User: The target is the invasion associated locus B (IalB) protein from Rhizobium.

Target sequence: MQKFDDWYYRCIDGKAADGAALTSCEVAQIATVKQGDQDVNILTLAVAKVLAPTATDKKATKQPASELVLTTLVPLNMYLPAGISIDASDKQVVQLAYRNCNQAGCWAQQKLDAKMVSALSKAADGTGHVQMMNGQKVNIKFSLKGLSAALDALQKAASN

Starting minibinder: SSYRASPFLYAFQLAQHMAASLSEEKQEKAFAYFDRKMDEYMQKGEEEFYNMSDEEIKKFVENVLDEFLKENQ

The predicted pose of the binder on its target:
């Protein structure tokens, strides 16, 4: 596992649903908040490049377009209609809708376009915003330092 | 321990990559199946999932998707 400032990059070799070999890579960070004397994990962020692991093509077809997908995990008891918003510095750059909740927490995903990637790559500080079921709004600070380099590594791994 | 603080998100990312060749409809069904199996495993004790190695997490995800494919052709 490699670290790019505050972002952790790892890959593992596995098997796709169609039986083909694949390499699964992600870049991730956990944001915590203080609760008394302890740090509590409250926002997990991970970015992965989504590729078709077996793009069976007929030699005339183009490689499927790859895309970066941000996945977040927050604790239960969120106000789901508010989703999760992410700021780069003081400007909102990503809005995520929740997909589902299970015992691990509430999950949200958003495809990252070039503008979102550029904005996240230019900033040093990120903030996640969530709303609790009780109406309380929570701002969760995290670092964007090293994300640009980690995303470069993520995209190069998938090119081979 | 080291940075493994979200084995659940790691397992989800693996499932996403392994299911990427499925149709969008089958991916949605596979993720619902995966969510249920994760919850079933967590009923044994959340701590056991946190103690899984990366290879054990990978094997868990592969087994779940293999089961899904057998049941949902």

Model: All structures and binding effects here are computed predictions, not experimental findings.

User: What does L9A+D39Q+E62Q do to the binder?

Model: It brings a large predicted loss, with no reliable binding arrangement. Originally, Leu9 in helix 1 rests against target Thr44, Ala46, Thr71 and Trp107, while Asp39 and Glu62 hydrogen-bond to the target's backbone. Any of the replacements could be responsible.

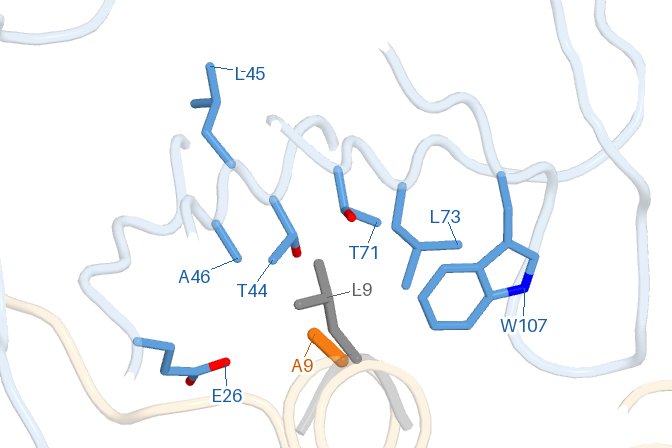
L9A near target Thr44, Ala46, Thr71 and Trp107, with the old side chain gray, the new one orange and target residues blue. Throughout, dashed lines are the polar contacts of just the one model drawn; the text goes by what most predictions agree on, which may be fewer bonds.

User: And D39H alone?

Model: Computed binding falls sharply, again without a dependable structure. Asp39 in helix 2 hydrogen-bonds to the backbone of target Gln103, and a bulkier ring probably cannot reproduce that fit. The start remains the working design.

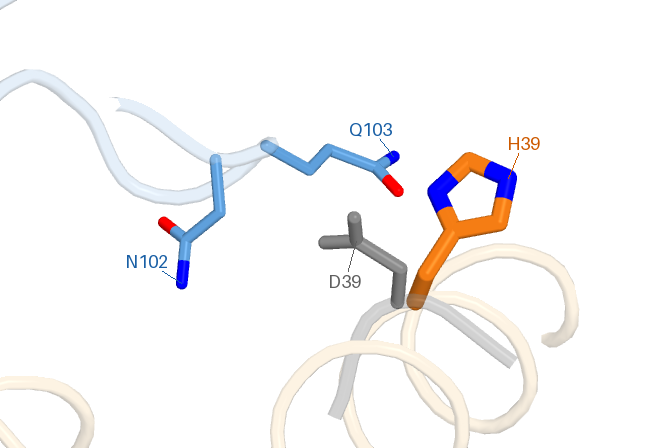
D39H beside target Asn102 and Gln103.

User: What about Y10F?

Model: That is a predicted gain, and it becomes the working design. This helix 1 ring still lies against target Arg10, Ile12 and Glu26, although binder His17 loses its hydrogen bond to the target's Lys49 backbone. Perhaps the tyrosine hydroxyl was costly to bury without a partner.

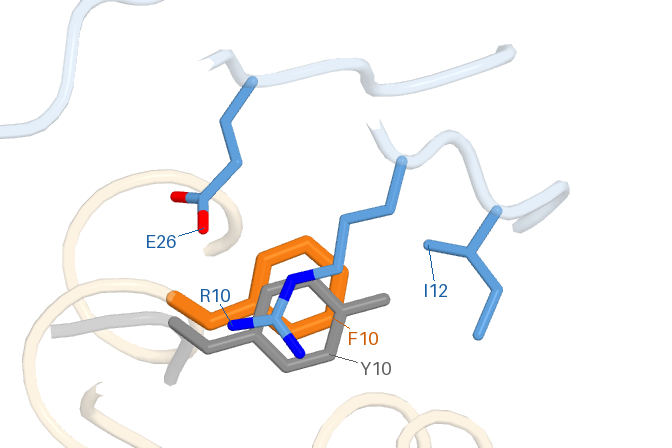
Y10F with target Arg10, Ile12 and Glu26.

User: How does H17D compare?

Model: Computed binding is essentially unchanged, so His17 stays. Aspartate at this helix 1 position keeps the contacts with target Leu22 and Ser24, including the Ser24 hydrogen bond, suggesting that either polar group serves.

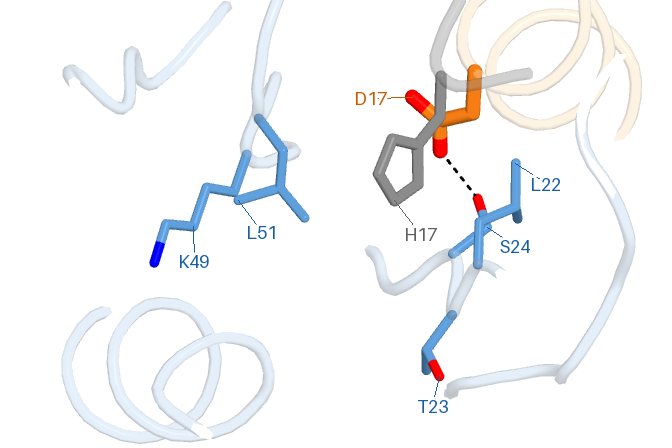
H17D near target Leu22 and Ser24.

User: What happens with M18Y+D54E+E62K?

Model: The variant shows a large predicted loss. Tyr18 exchanges target Leu22 for closer contact with Ala17, and Glu54 preserves the salt bridge to target Arg10. Lys62 in helix 4 gives up glutamate's hydrogen bond to the target's Lys15 backbone, a plausible but unisolated cause.

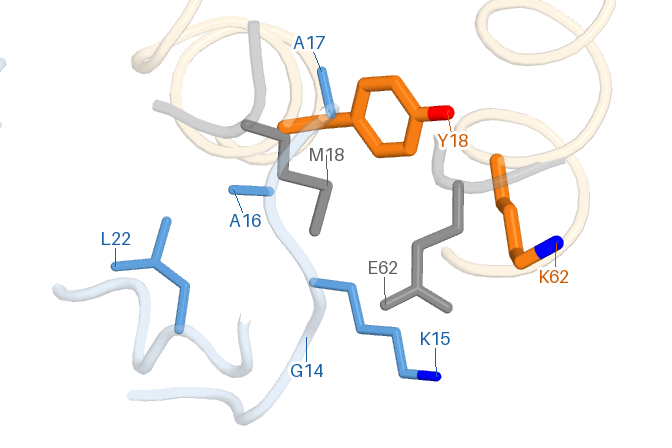
M18Y and E62K near target Lys15, Ala16, Ala17 and Leu22.

User: And D54W?

Model: Computed binding drops steeply, and no trustworthy complex emerges. Asp54 in helix 4 pairs with target Arg10. Tryptophan cannot form that salt bridge and may also crowd the site.

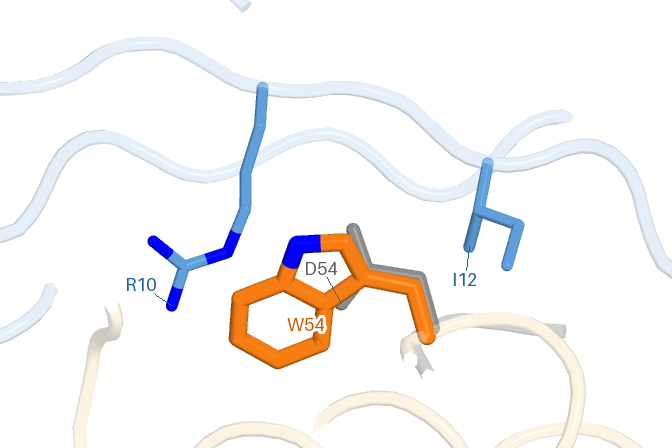
D54W beside target Arg10 and Ile12.

User: What does A5L do?

Model: Predicted binding holds level, and Ala5 is retained. In the binder's opening loop, alanine only grazes the target, whereas leucine reaches its Met1, Tyr8, Arg10 and Ala28. Binder Tyr3 loses target Met1, possibly offsetting this.

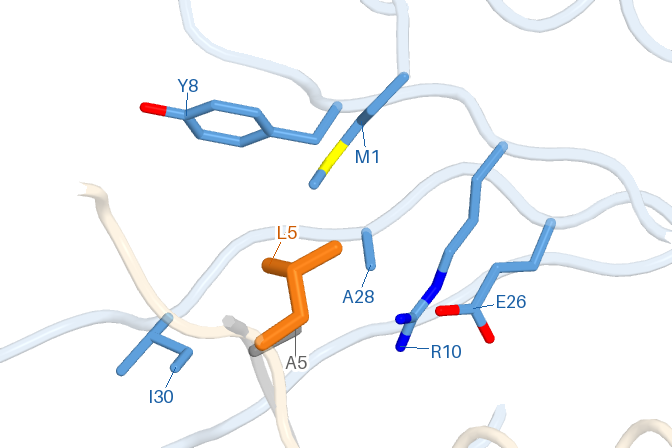
A5L among target Met1, Tyr8, Arg10 and Ala28.

User: How about S6T+F12L+K58M?

Model: Computed binding goes down. Phe12 in helix 1 spans target Thr71, Arg99, Trp107 and Gln109, but leucine reaches only Trp107. Met58 stays against target Ile12 without lysine's hydrogen bond to the Asp13 backbone. Either could outweigh the new backbone hydrogen bond from Thr6 to target Arg10.

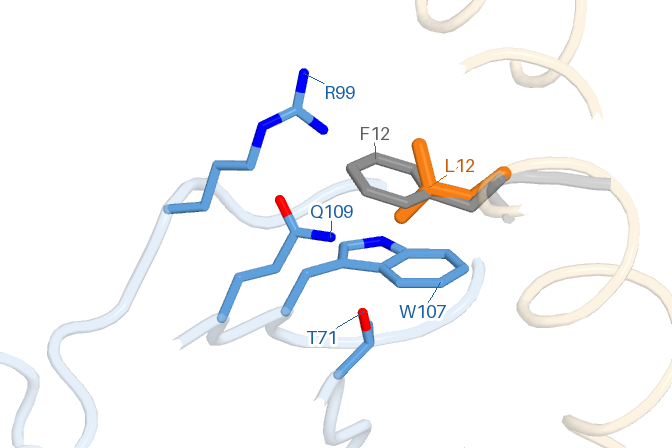
F12L with target Thr71, Arg99, Trp107 and Gln109.

User: And F8L+Q13M+A15L?

Model: These helix 1 replacements give a predicted gain, and all join the working design. Leu8 adds target Leu73 to its Ala104 and Trp107 contacts, Met13 adds Ser24 to Ala48, and Leu15 makes no lasting target contact. A closer nonpolar fit may explain it, though no single replacement can take the credit.

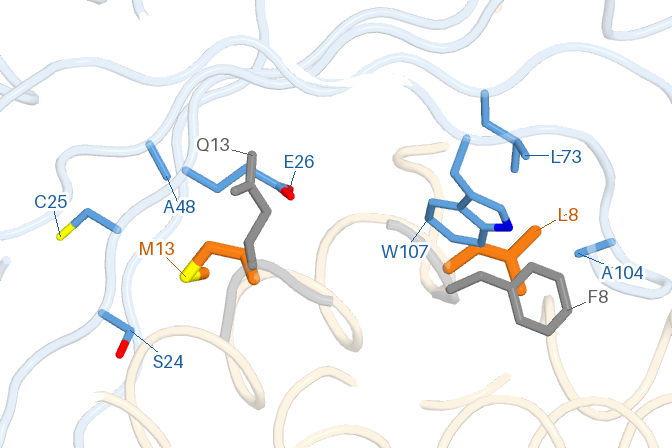
Q13M and F8L near target Ser24, Ala48, Leu73, Ala104 and Trp107.

User: What comes of L9F+M42A+I57V?

Model: A large predicted loss follows. Phe9 keeps most of leucine's partners, but neighboring Leu8 loses target Leu73 and Trp107, suggesting crowding. Ala42 in helix 2 trades target Ala104 for Gln103, and Val57 loses a faint touch with target Arg10. Their effects cannot be separated.

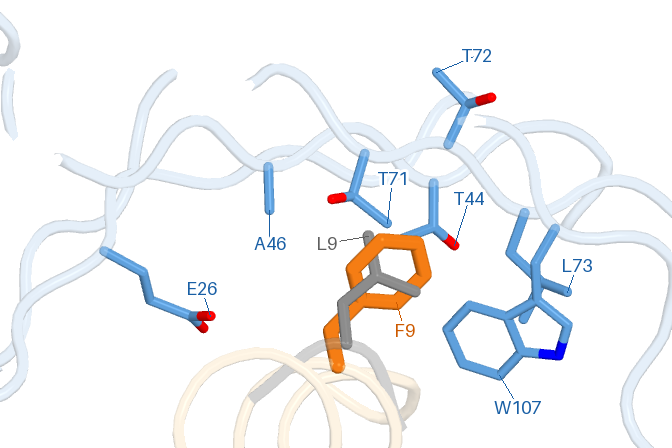
L9F among target Thr44, Ala46, Thr71, Leu73 and Trp107.

User: What about F12Y+S21A+F31M?

Model: Computed binding hardly moves, so none is kept. Tyr12 retains the ring's contacts and hydrogen-bonds to target Arg99, while Met31 in helix 2 largely withdraws from that arginine, so the two may cancel. Loop residue Ala21 touches target Asp18 as serine did.

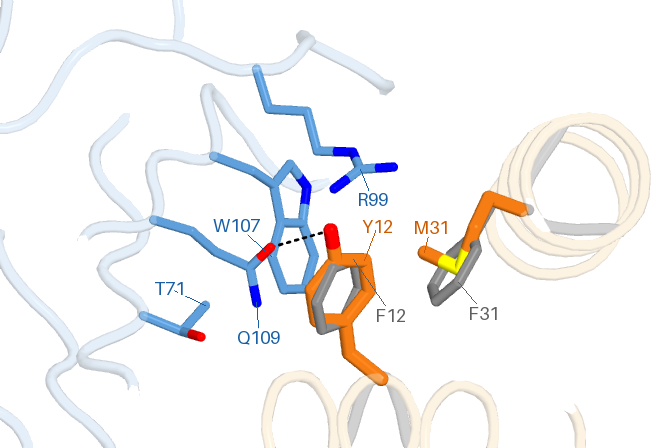
F12Y and F31M near target Arg99, Trp107 and Gln109.

User: And S6G+F12I+L69E?

Model: Computed binding goes far down, and the binder shifts. Gly6 loses the backbone hydrogen bond to target Arg10, and Ile12 keeps only Trp107 of the ring's target partners. Position 69 remains peripheral. A looser loop and the missing ring are both plausible causes.

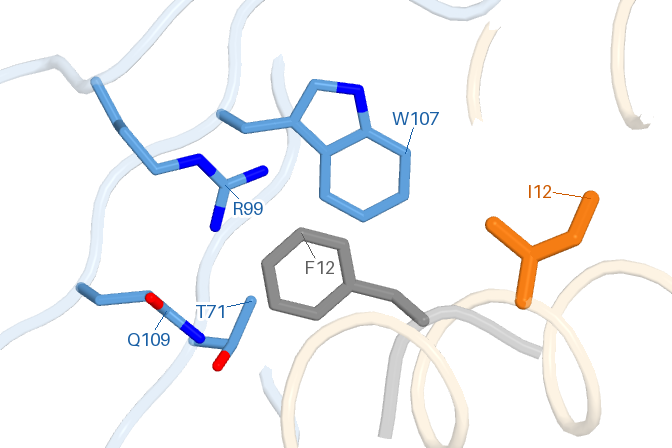
F12I with target Thr71, Arg99, Trp107 and Gln109.

User: How does L9K+Q16E+H17F fare?

Model: The predicted loss is large, and the binder is displaced. Lys9 abandons most of leucine's patch, which probably suits a charge poorly. Glu16 finds a salt bridge with target Arg99, while Phe17 forfeits histidine's hydrogen bonds and moves toward target Ala48, Val69 and Thr71.

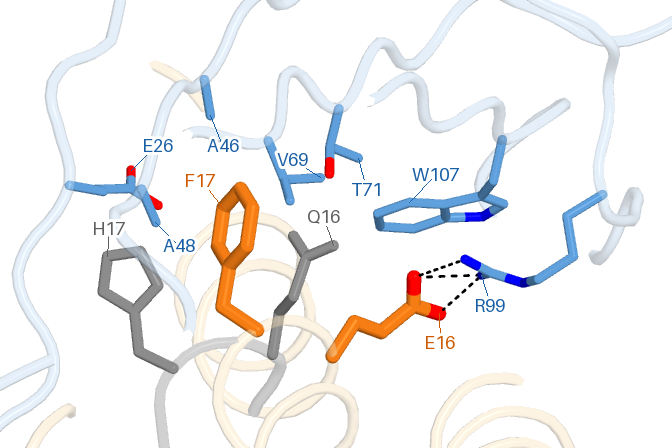
H17F and Q16E near target Ala48, Val69, Thr71 and Arg99, with the old binder laid onto the new pose.

User: What about A5E+M38V+K58Y?

Model: Computed binding drops heavily, with the binder docked differently. Glu5 now hydrogen-bonds to target Gln109, Val38 leaves target Trp107 for Ile12, and Tyr58 leaves target Ile12 and Asp13 for Gln103 and Ala104. These contacts reflect the overall move and single out no cause.

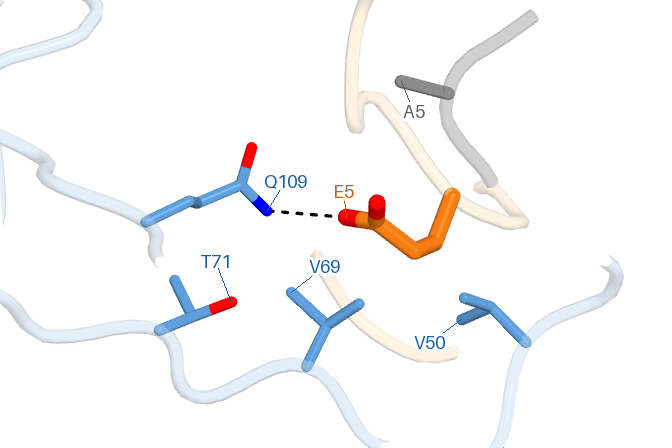
A5E near target Gln109, with the old binder laid onto the new pose.

User: And A5G?

Model: There is no appreciable predicted change, and alanine stays. Its contact with target Met1 fades to a graze with glycine. Since leucine is also neutral, this loop side chain seems to contribute little.

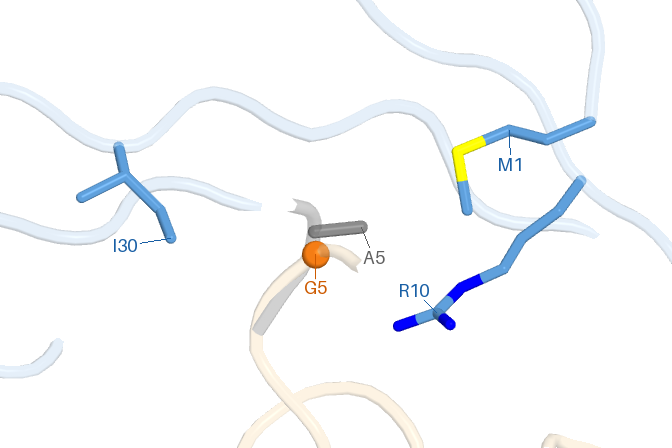
A5G near target Met1, Arg10 and Ile30.

User: What does M13L do?

Model: Computed binding stays about the same, so Met13 remains. Leucine keeps target Ala48 and swaps Ser24 for Glu26. Either nonpolar chain apparently covers these strands adequately.

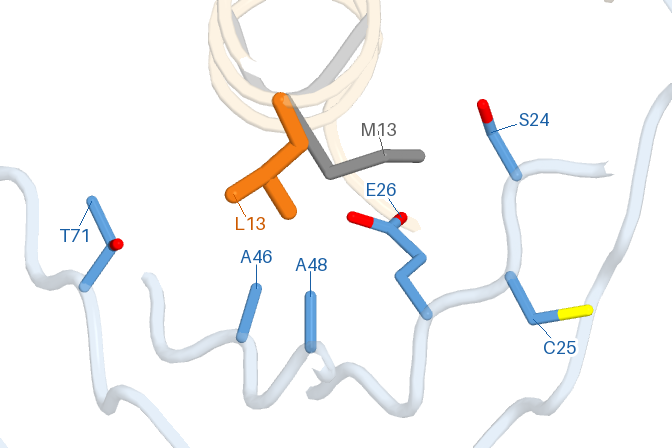
M13L with target Ser24, Glu26 and Ala48.

User: And K58A?

Model: It causes a large predicted loss. In helix 4, lysine lays its carbon chain along target Ile12 and hydrogen-bonds to the Asp13 backbone. Alanine loses the bond and scarcely reaches Ile12. The binder shifts and its Leu8 and Phe12 shed contacts, suggesting that Lys58 anchors the arrangement.

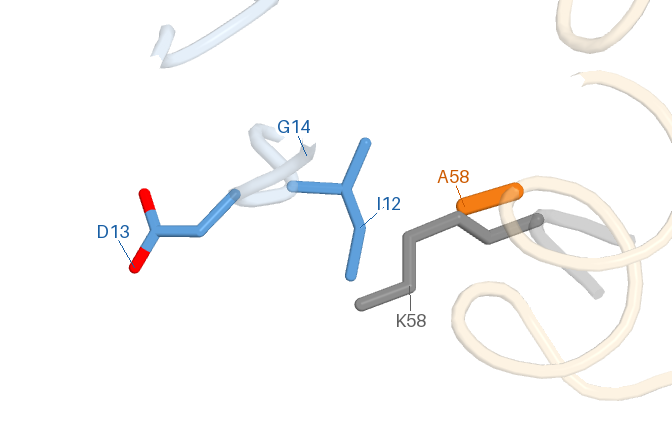
K58A beside target Ile12, Asp13 and Gly14.

User: What happens with L9P?

Model: Computed binding goes up, and proline enters the working design. It keeps target Thr44, Ala46 and Trp107 but gives up Leu45, Thr71 and Leu73. Binder Met13 gains target Glu26, while Phe12 loses Thr71 and Trp107. The contacts do not explain the gain, though proline's rigidity may suit the beginning of helix 1.

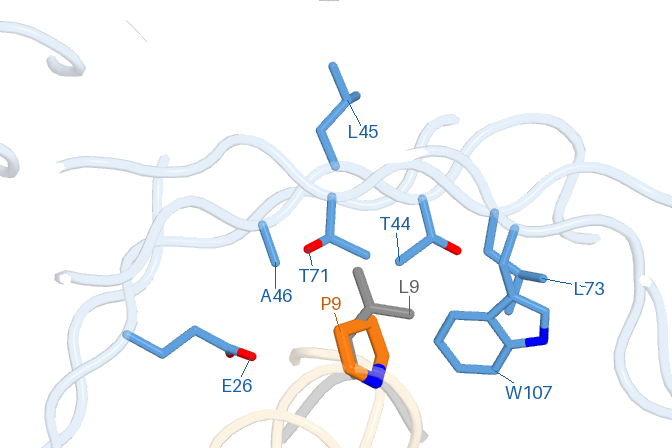
L9P among target Thr44, Ala46 and Trp107.

User: Which design is best overall?

Model: The one carrying F8L+L9P+Y10F+Q13M+A15L, with a confidently modelled interface and a large predicted gain over the start.

Final sequence: SSYRASPLPFAFMLLQHMAASLSEEKQEKAFAYFDRKMDEYMQKGEEEFYNMSDEEIKKFVENVLDEFLKENQ

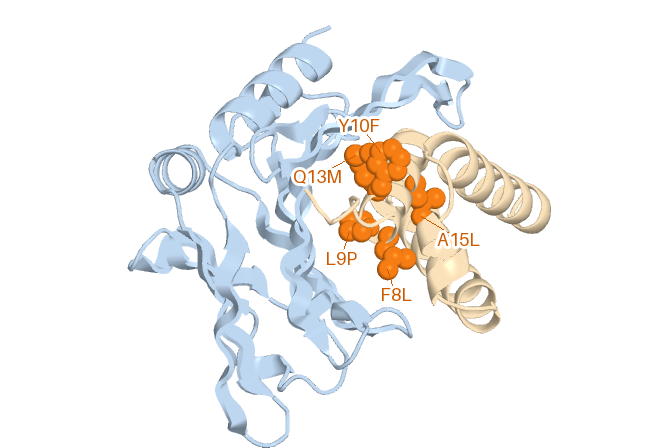
The final complex, with the target pale blue, the binder pale orange and side chains that differ from the start as orange spheres.

User: What does this target want from a binder?

Model: The predictions favor a largely nonpolar helix 1 lying across the target's strands: Leu8 and compact Pro9 around target Trp107, phenylalanine at 10 against target Arg10, Ile12 and Glu26, and methionine or leucine at 13 over target Ala48. Position 12 appears to prefer an aromatic ring beside target Arg99, though that evidence comes from combined replacements. Position 17 accepts histidine or aspartate for hydrogen bonding to target Ser24, and position 5 is tolerant.

They also favor keeping the polar anchors: Asp39 at the target's Gln103 backbone, an acidic residue at 54 facing target Arg10, and Lys58 reaching the target's Asp13 backbone. Avoid bulky rings at 39 and 54 and shortening Lys58, each costly alone in the models. Treat alanine, phenylalanine or lysine at 9, and leucine or isoleucine at 12, with caution, since they appear only in combinations with predicted losses.